The binder covers a stretch of β-sheet and its adjoining loops on a bacterial pyridoxamine 5'-phosphate oxidase N-terminal domain-containing protein. Much of this surface consists of small side chains, with a tryptophan in one loop and backbone groups available for hydrogen bonding.

Target sequence: MEKLTLETKKILNERFNKDSIIALATVQDGMPYVRNVNGFYEDSSFYVITYALSNKMKQIEKSPYVAISGDWFTAHGKGVNLGWFCADKNRNIAKKLREAFKEWIDNGHNNFDDENTCILRIELTDGVLFSHGTRYDIDFCDKSC

Starting minibinder, 67 residues: NRFKEILGISSPVILDSTKKGKEYRLALFQVKYKDKFDRTATANVVIHFVKIDGEWKIKSIQIIDDI

Predicted complex (target, then binder):
Amino acid sequence: MEKLTLETKKILNERFNKDSIIALATVQDGMPYVRNVNGFYEDSSFYVITYALSNKMKQIEKSPYVAISGDWFTAHGKGVNLGWFCADKNRNIAKKLREAFKEWIDNGHNNFDDENTCILRIELTDGVLFSHGTRYDIDFCDKSC
Amino acid sequence: NRFKEILGISSPVILDSTKKGKEYRLALFQVKYKDKFDRTATANVVIHFVKIDGEWKIKSIQIIDDI
């Protein structure tokens, strides 16, 4: 397992610094649950627009350690509810999410006046990336300075 | 029948949990495969395990992305 390198940063950004469908696995009462979400990768985290009262967010609140699977990339992470999408503290990331998800974000399915419309941050801890026949085992917790 | 031929798999990510002394495991990964119509596809696969008498037993297998 190696620290996040320039090469792996480039690959992760190329694949996931955009609207990306990923499977998100969570735990409730010892039982695992999984669903697809639209994620946006930036700086060792995935960001998801979701609903604070959803099953996934209730599960993460009680058991924040999660797993994800995407385009030849699997990882563990820690889910953090950043709160209301329109909260002032979320202004910068919300702007990025609006750009990344612009094809559907304003199609009427999201109510951004509802304070339960929230941003889930999945802080990655470790993962495995495959690219052109090469396997990269990545430690996200030990960033280089 | 869905996986006529496995062409490749990603590295499974494991999510373990315990409830009242019972041990549960989820393995989540991608499979690249040929279906029964010889089409190439990729799917997310989840396998649920429960530990019985010291051995991991498959409880269920679920496909999340079907092409």

Binder S11 and I14 form backbone hydrogen bonds to target T74 and H76, while binder V13, L15, L26 and L28 cover a patch that includes target A23, A25 and A67. All structures and binding changes here are computed, not measured in the lab. Each round mutates the parent sequence, meaning the best design so far, and residues belong to the binder unless labelled as the target's.

## Round 1: S10W and K19H

In silico, the S10W/K19H variant's affinity declines relative to the parent sequence. S10 originally rests against target W72, and K19 forms a salt bridge with target D29. The variant cannot be placed reliably, but tryptophan may crowd the loop, and a mostly neutral histidine is a poor partner for aspartate.

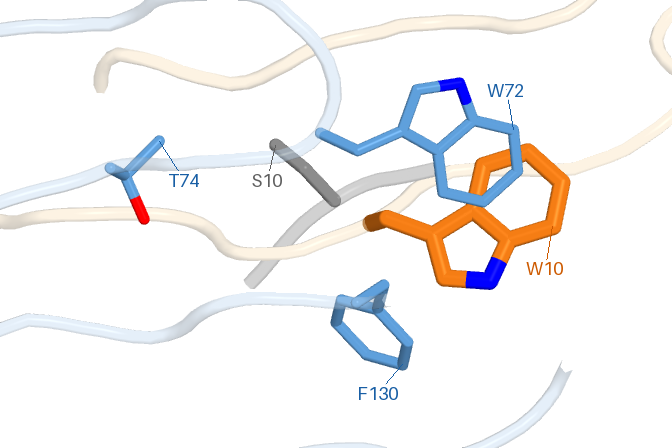
S10W near target W72, T74 and F130, with the old side chain gray, the new one orange and target residues blue. In every panel, a dashed line is a polar contact in that particular model; the text follows the consensus of the predictions, so the two can differ.

## Round 2: G8W, Y24N, L28G and D65L

These four mutations versus the parent sequence: a large predicted advantage to the parent. G8 and D65 only graze the target, whereas Y24 lies against target G30 and M31, and L28 covers target A23, A67, I68 and S69. Stripping away that central leucine is a likely cost, although the variant's pose is uncertain and no mutation is isolated.

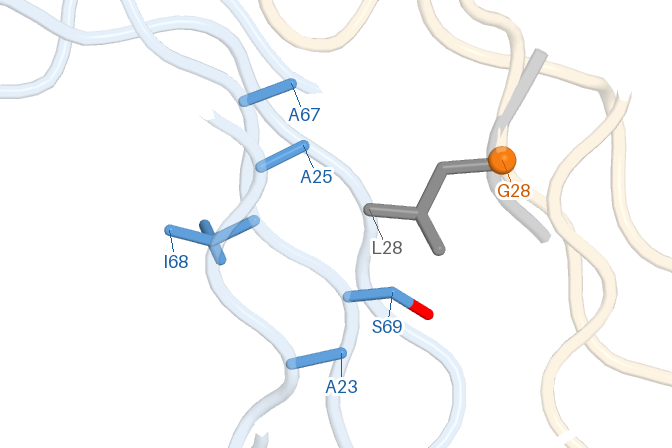
L28G, overlaid on the parent's pose, with target A23, A25 and A67 to S69.

## Round 3: T18S and N44F

The computed verdict on T18S with N44F is a large gain. N44 contacts target A23 and hydrogen-bonds to target S69; phenylalanine gives up that bond but spreads across target I22, A23, S69 and G70. Q30 also loses its bond to the target G70 backbone. S18 merely brushes target G30, where T18 has no steady contact, so burial of the ring is the likelier explanation. Both mutations carry forward.

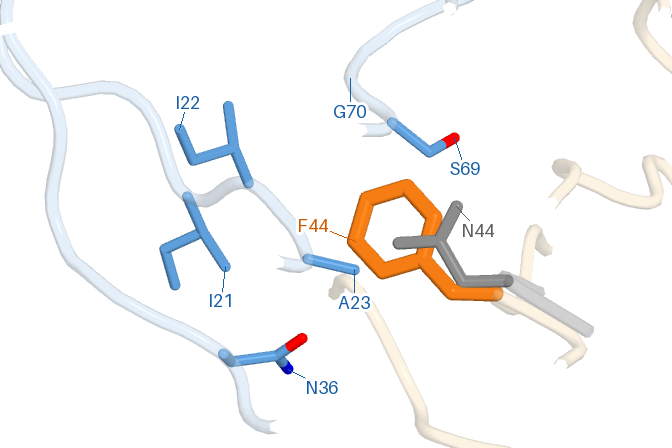
N44F beside target I21, I22, A23, S69 and G70.

## Round 4: K19N and F44Y

For this binder, K19N with F44Y is predicted to hinder binding severely. N19 trades the salt bridge with target D29 for a hydrogen bond to its backbone. Y44 keeps target A23 and S69 but loses target I22 and G70, perhaps because its hydroxyl is awkward to bury. A new salt bridge from K32 to target D71 does not compensate.

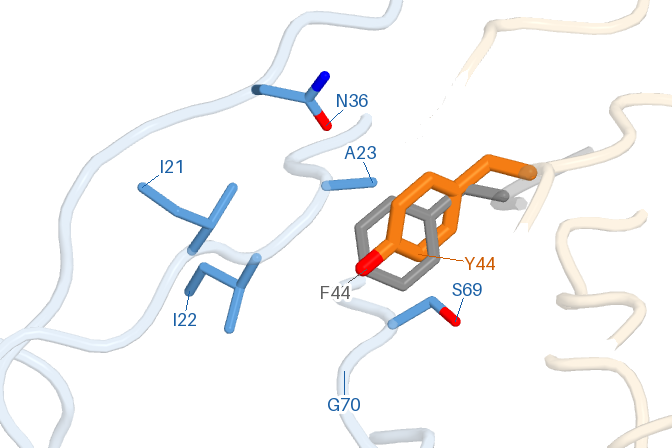
F44Y beside target I22, A23, S69 and G70.

## Round 5: S11A and A43P

S11A with A43P is modelled as a probable improvement on this target. A11 retains the backbone bond to target T74 and the packing against target V128 and F130, nonpolar neighbours that may prefer alanine. Position 43 makes no steady contact either way, though proline could stiffen its loop. F44 now reaches target I21 and Q30 settles against target W72, while H48 leaves target P32. Both mutations are kept.

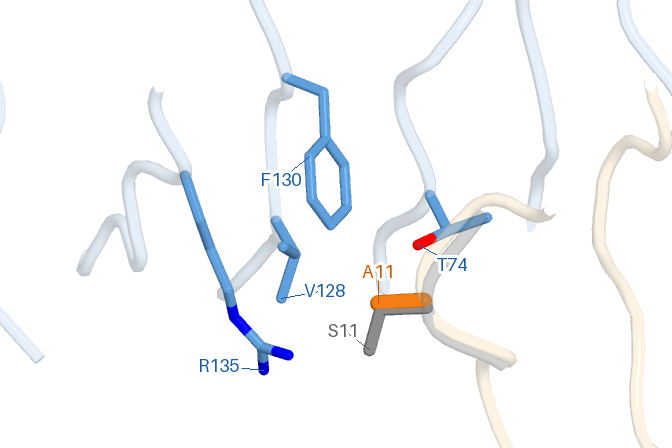
S11A with target T74, V128, F130 and R135.

## Round 6: Q30N and F44M

Carrying Q30N and F44M, the binder falls far short of the parent sequence in predicted binding. In the parent, Q30 hydrogen-bonds to both the backbone and side chain of target W72, and F44 covers the patch around target A23. No dependable pose emerges; asparagine may be too short, and flexible methionine may replace a flat ring poorly.

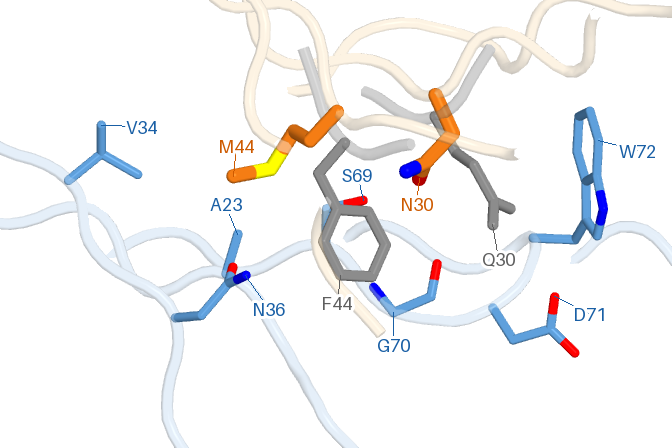
F44M and Q30N, overlaid on the parent's pose, with target A23, S69, G70 and W72.

## Round 7: A11S and L26V

In silico, affinity drops sharply with A11S and L26V. Serine keeps alanine's contacts but returns a hydroxyl to nonpolar surroundings. V26 still touches target P32 but loses target A25, suggesting that leucine's extra length helps it reach the sheet.

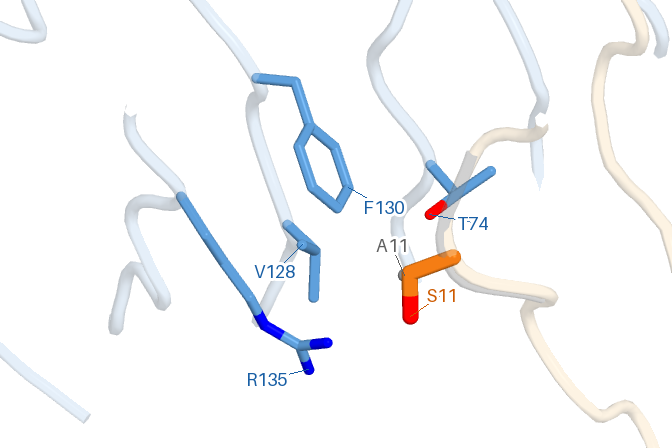
A11S with target T74, V128, F130 and R135.

## Round 8: S10W and S17H

S10W and S17H versus the parent sequence: the prediction strongly favors the parent. There, S10 adjoins target W72, while S17 sits against target V27 and hydrogen-bonds to the target G30 backbone. The variant's contacts are unresolved. Both variants containing S10W have fared poorly, which casts suspicion on its bulk without isolating it.

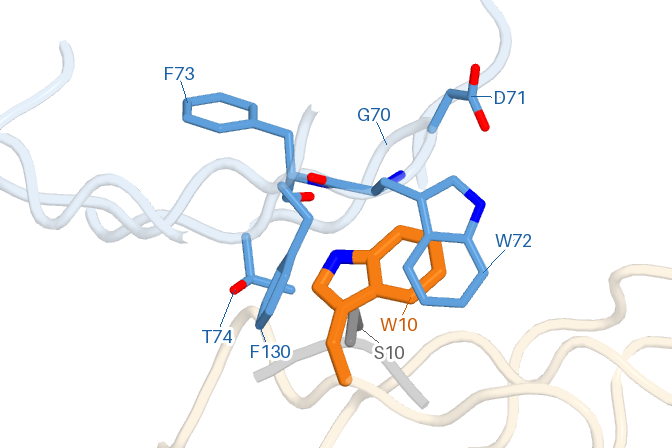
S10W, overlaid on the parent's pose, near target W72, T74 and F130.

## Round 9: I9W and V13M

For I9W with V13M, the computed verdict is a loss. W9, like isoleucine, only skims target W72. M13 leaves target A67 and extends to target G127 and V128. A11, L15 and S17 lose some packing as Y24, L28 and H48 gain some, so the longer side chain may shift how the binder sits.

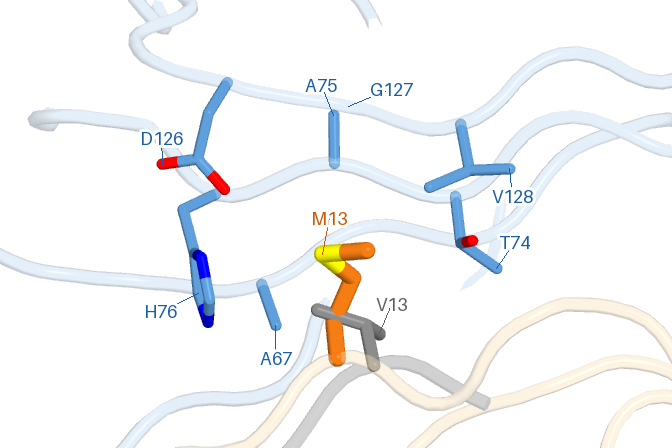
V13M among target A67, T74, H76, G127 and V128.

## Round 10: S17Y and I67T

For this binder, S17Y with I67T is predicted to be roughly neutral, and the parent sequence stays. Y17 loses the hydrogen bond to target G30 but adds packing against target P32, while L15 slips off target T26 and V27. These changes may cancel. Position 67 only swaps a faint contact with target I21 for one with target N36.

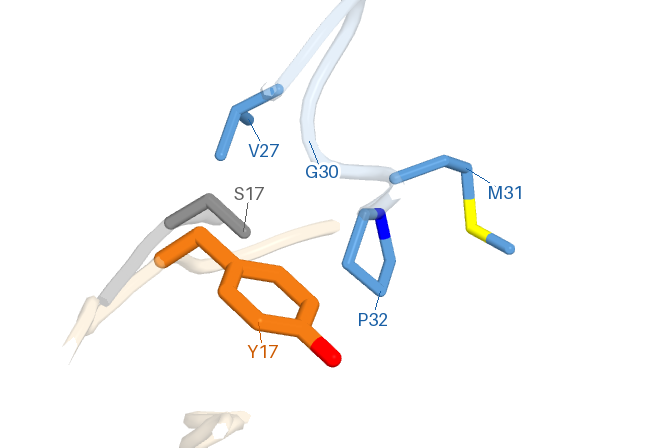
S17Y beside target V27, G30, M31 and P32.

## Round 11: S18Q and Q30S

S18Q with Q30S is modelled as a probable impairment. Position 18 remains marginal, near target G30. S30 loses glutamine's hydrogen bonds and packing with target W72, suggesting that a polar side chain here also needs reach.

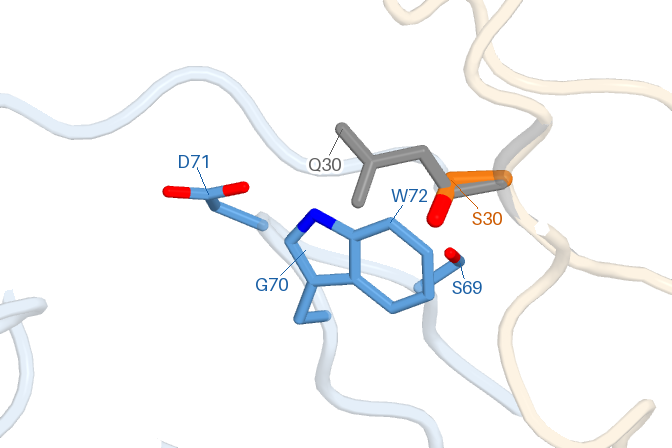
Q30S with target S69, G70, D71 and W72.

## Round 12: G8A and I64L

With G8A and I64L, the binder outperforms the parent sequence in predicted binding. Alanine's methyl group turns a glancing contact with target W72 into packing, while L64 lies against target V34 just as isoleucine does. Either could improve the fit, and both carry forward.

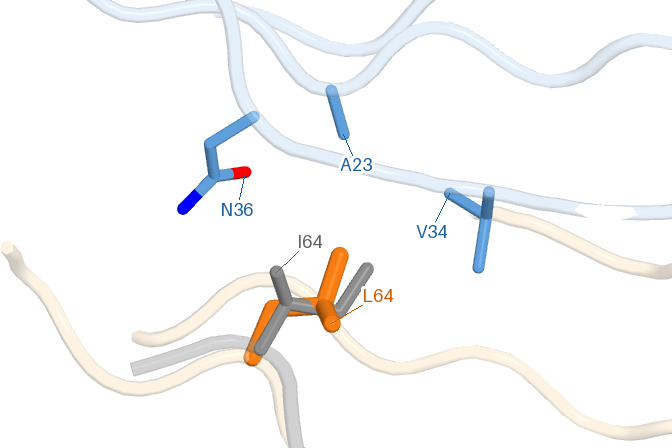
I64L near target A23, V34 and N36.

## Round 13: L15Y, K19R, F29N and L64F

In silico, this variant's affinity falls far below that of the parent sequence. Beforehand, L15 fits among target A25, T26, V27 and V66, L64 meets target V34, and K19 and F29 make only light contact. With no trustworthy pose, explanations are tentative: the new rings may be too large, or losing F29 may weaken the binder's own sheet.

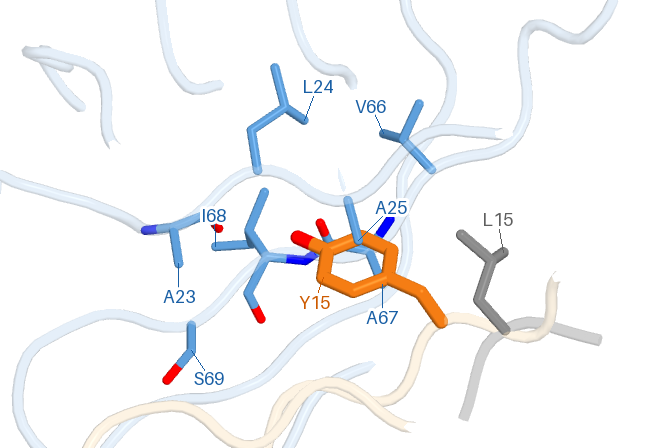
L15Y, overlaid on the parent's pose, with target A25, V66 and A67.

## Round 14: I9V, Y24F, F29Y and Q30N

This set versus the parent sequence: a large computed advantage to the parent. I9 and F29 are peripheral, Y24 contacts target M31, and Q30 hydrogen-bonds to target W72. The variant has no reliable placement, as in round 6, and their shared Q30N again suggests a cost to shortening the amide side chain.

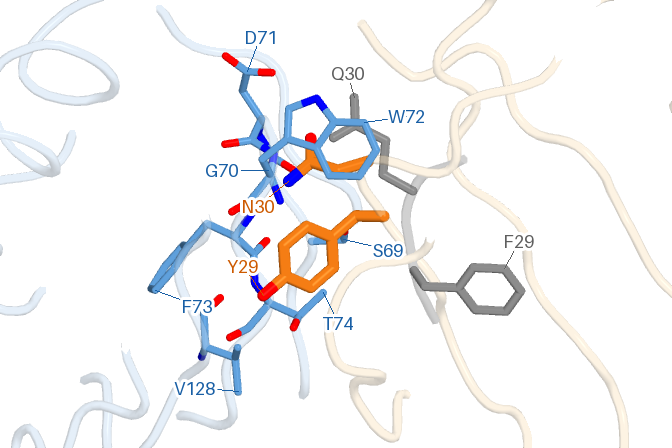
Q30N and F29Y, overlaid on the parent's pose, with target S69, W72 and T74.

## Round 15: L26V and V31Y

The predicted verdict on L26V with V31Y is a large loss. L26 spans target A25 and P32, whereas V31 scarcely reaches target W72. The new contacts are uncertain, but the result echoes round 7, where valine falls short of target A25. The added tyrosine may also contribute.

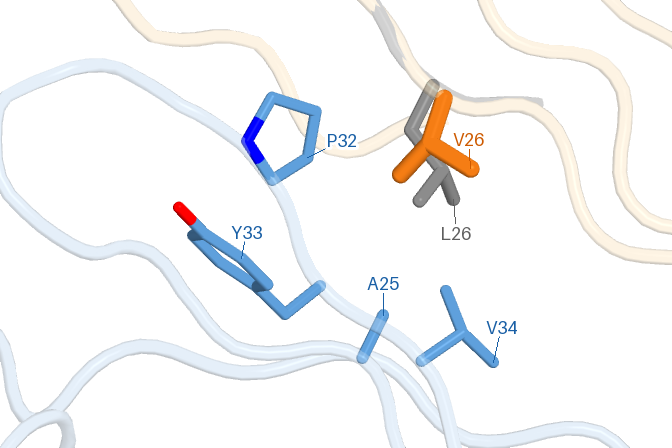
L26V with target A25, P32, Y33 and V34.

## Round 16: I9V, Y24F, V46A and I67H

For this binder, these four mutations are predicted to help binding, and all are kept. F24 preserves the contact with target M31, and V9 still only grazes target W72. A46 largely withdraws from target V34, and H67 has no steady partner. Meanwhile, L26 gains target V34 and L64 gains target R35, possibly because alanine makes room, though the contacts do not settle the cause. Since I9V and Y24F are tolerated here, round 14's loss more likely reflects Q30N or F29Y.

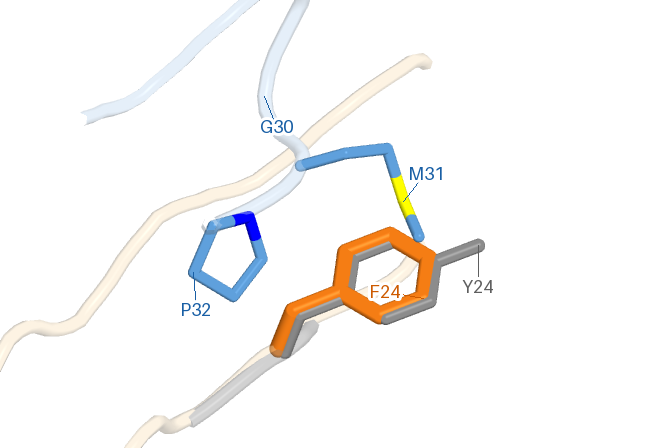
Y24F beside target G30, M31 and P32.

## What this target wants

The best design comes from round 16: NRFKEILAVSAPVILDSSKKGKEFRLALFQVKYKDKFDRTATPFVAIHFVKIDGEWKIKSIQILDDH

It carries G8A, I9V, S11A, T18S, Y24F, A43P, N44F, V46A, I64L and I67H. Its interface is confidently modelled, and its predicted binding is far better than the starting design's.

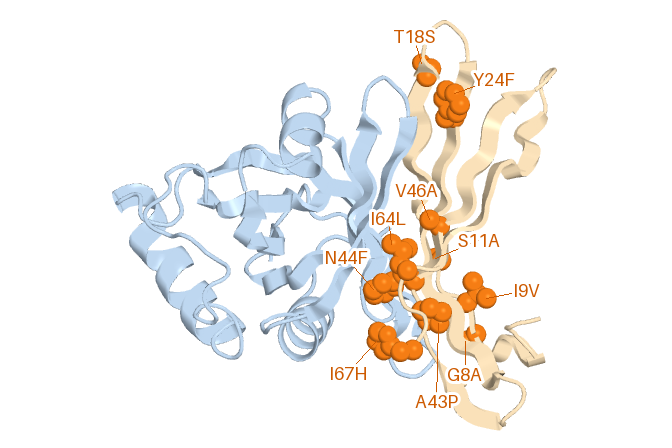
The final complex, with the target pale blue, the binder pale orange and side chains changed from the start as orange spheres.

The predictions favor backbone hydrogen bonds from positions 11 and 14 to target T74 and H76, with aliphatic V13, L15, L26 and L28 covering the target's sheet. They also favor phenylalanine at 44 over the patch around target A23, and glutamine at 30 to reach target W72. Around this core, the preferred design has small residues at 8, 10 and 11, and leucine at 64.

They argue against shortening 26, 28 or 30, enlarging 10, 13 or 15, and replacing F44 with tyrosine or methionine. Because every mutation is tested alongside others, each of these preferences remains an inference.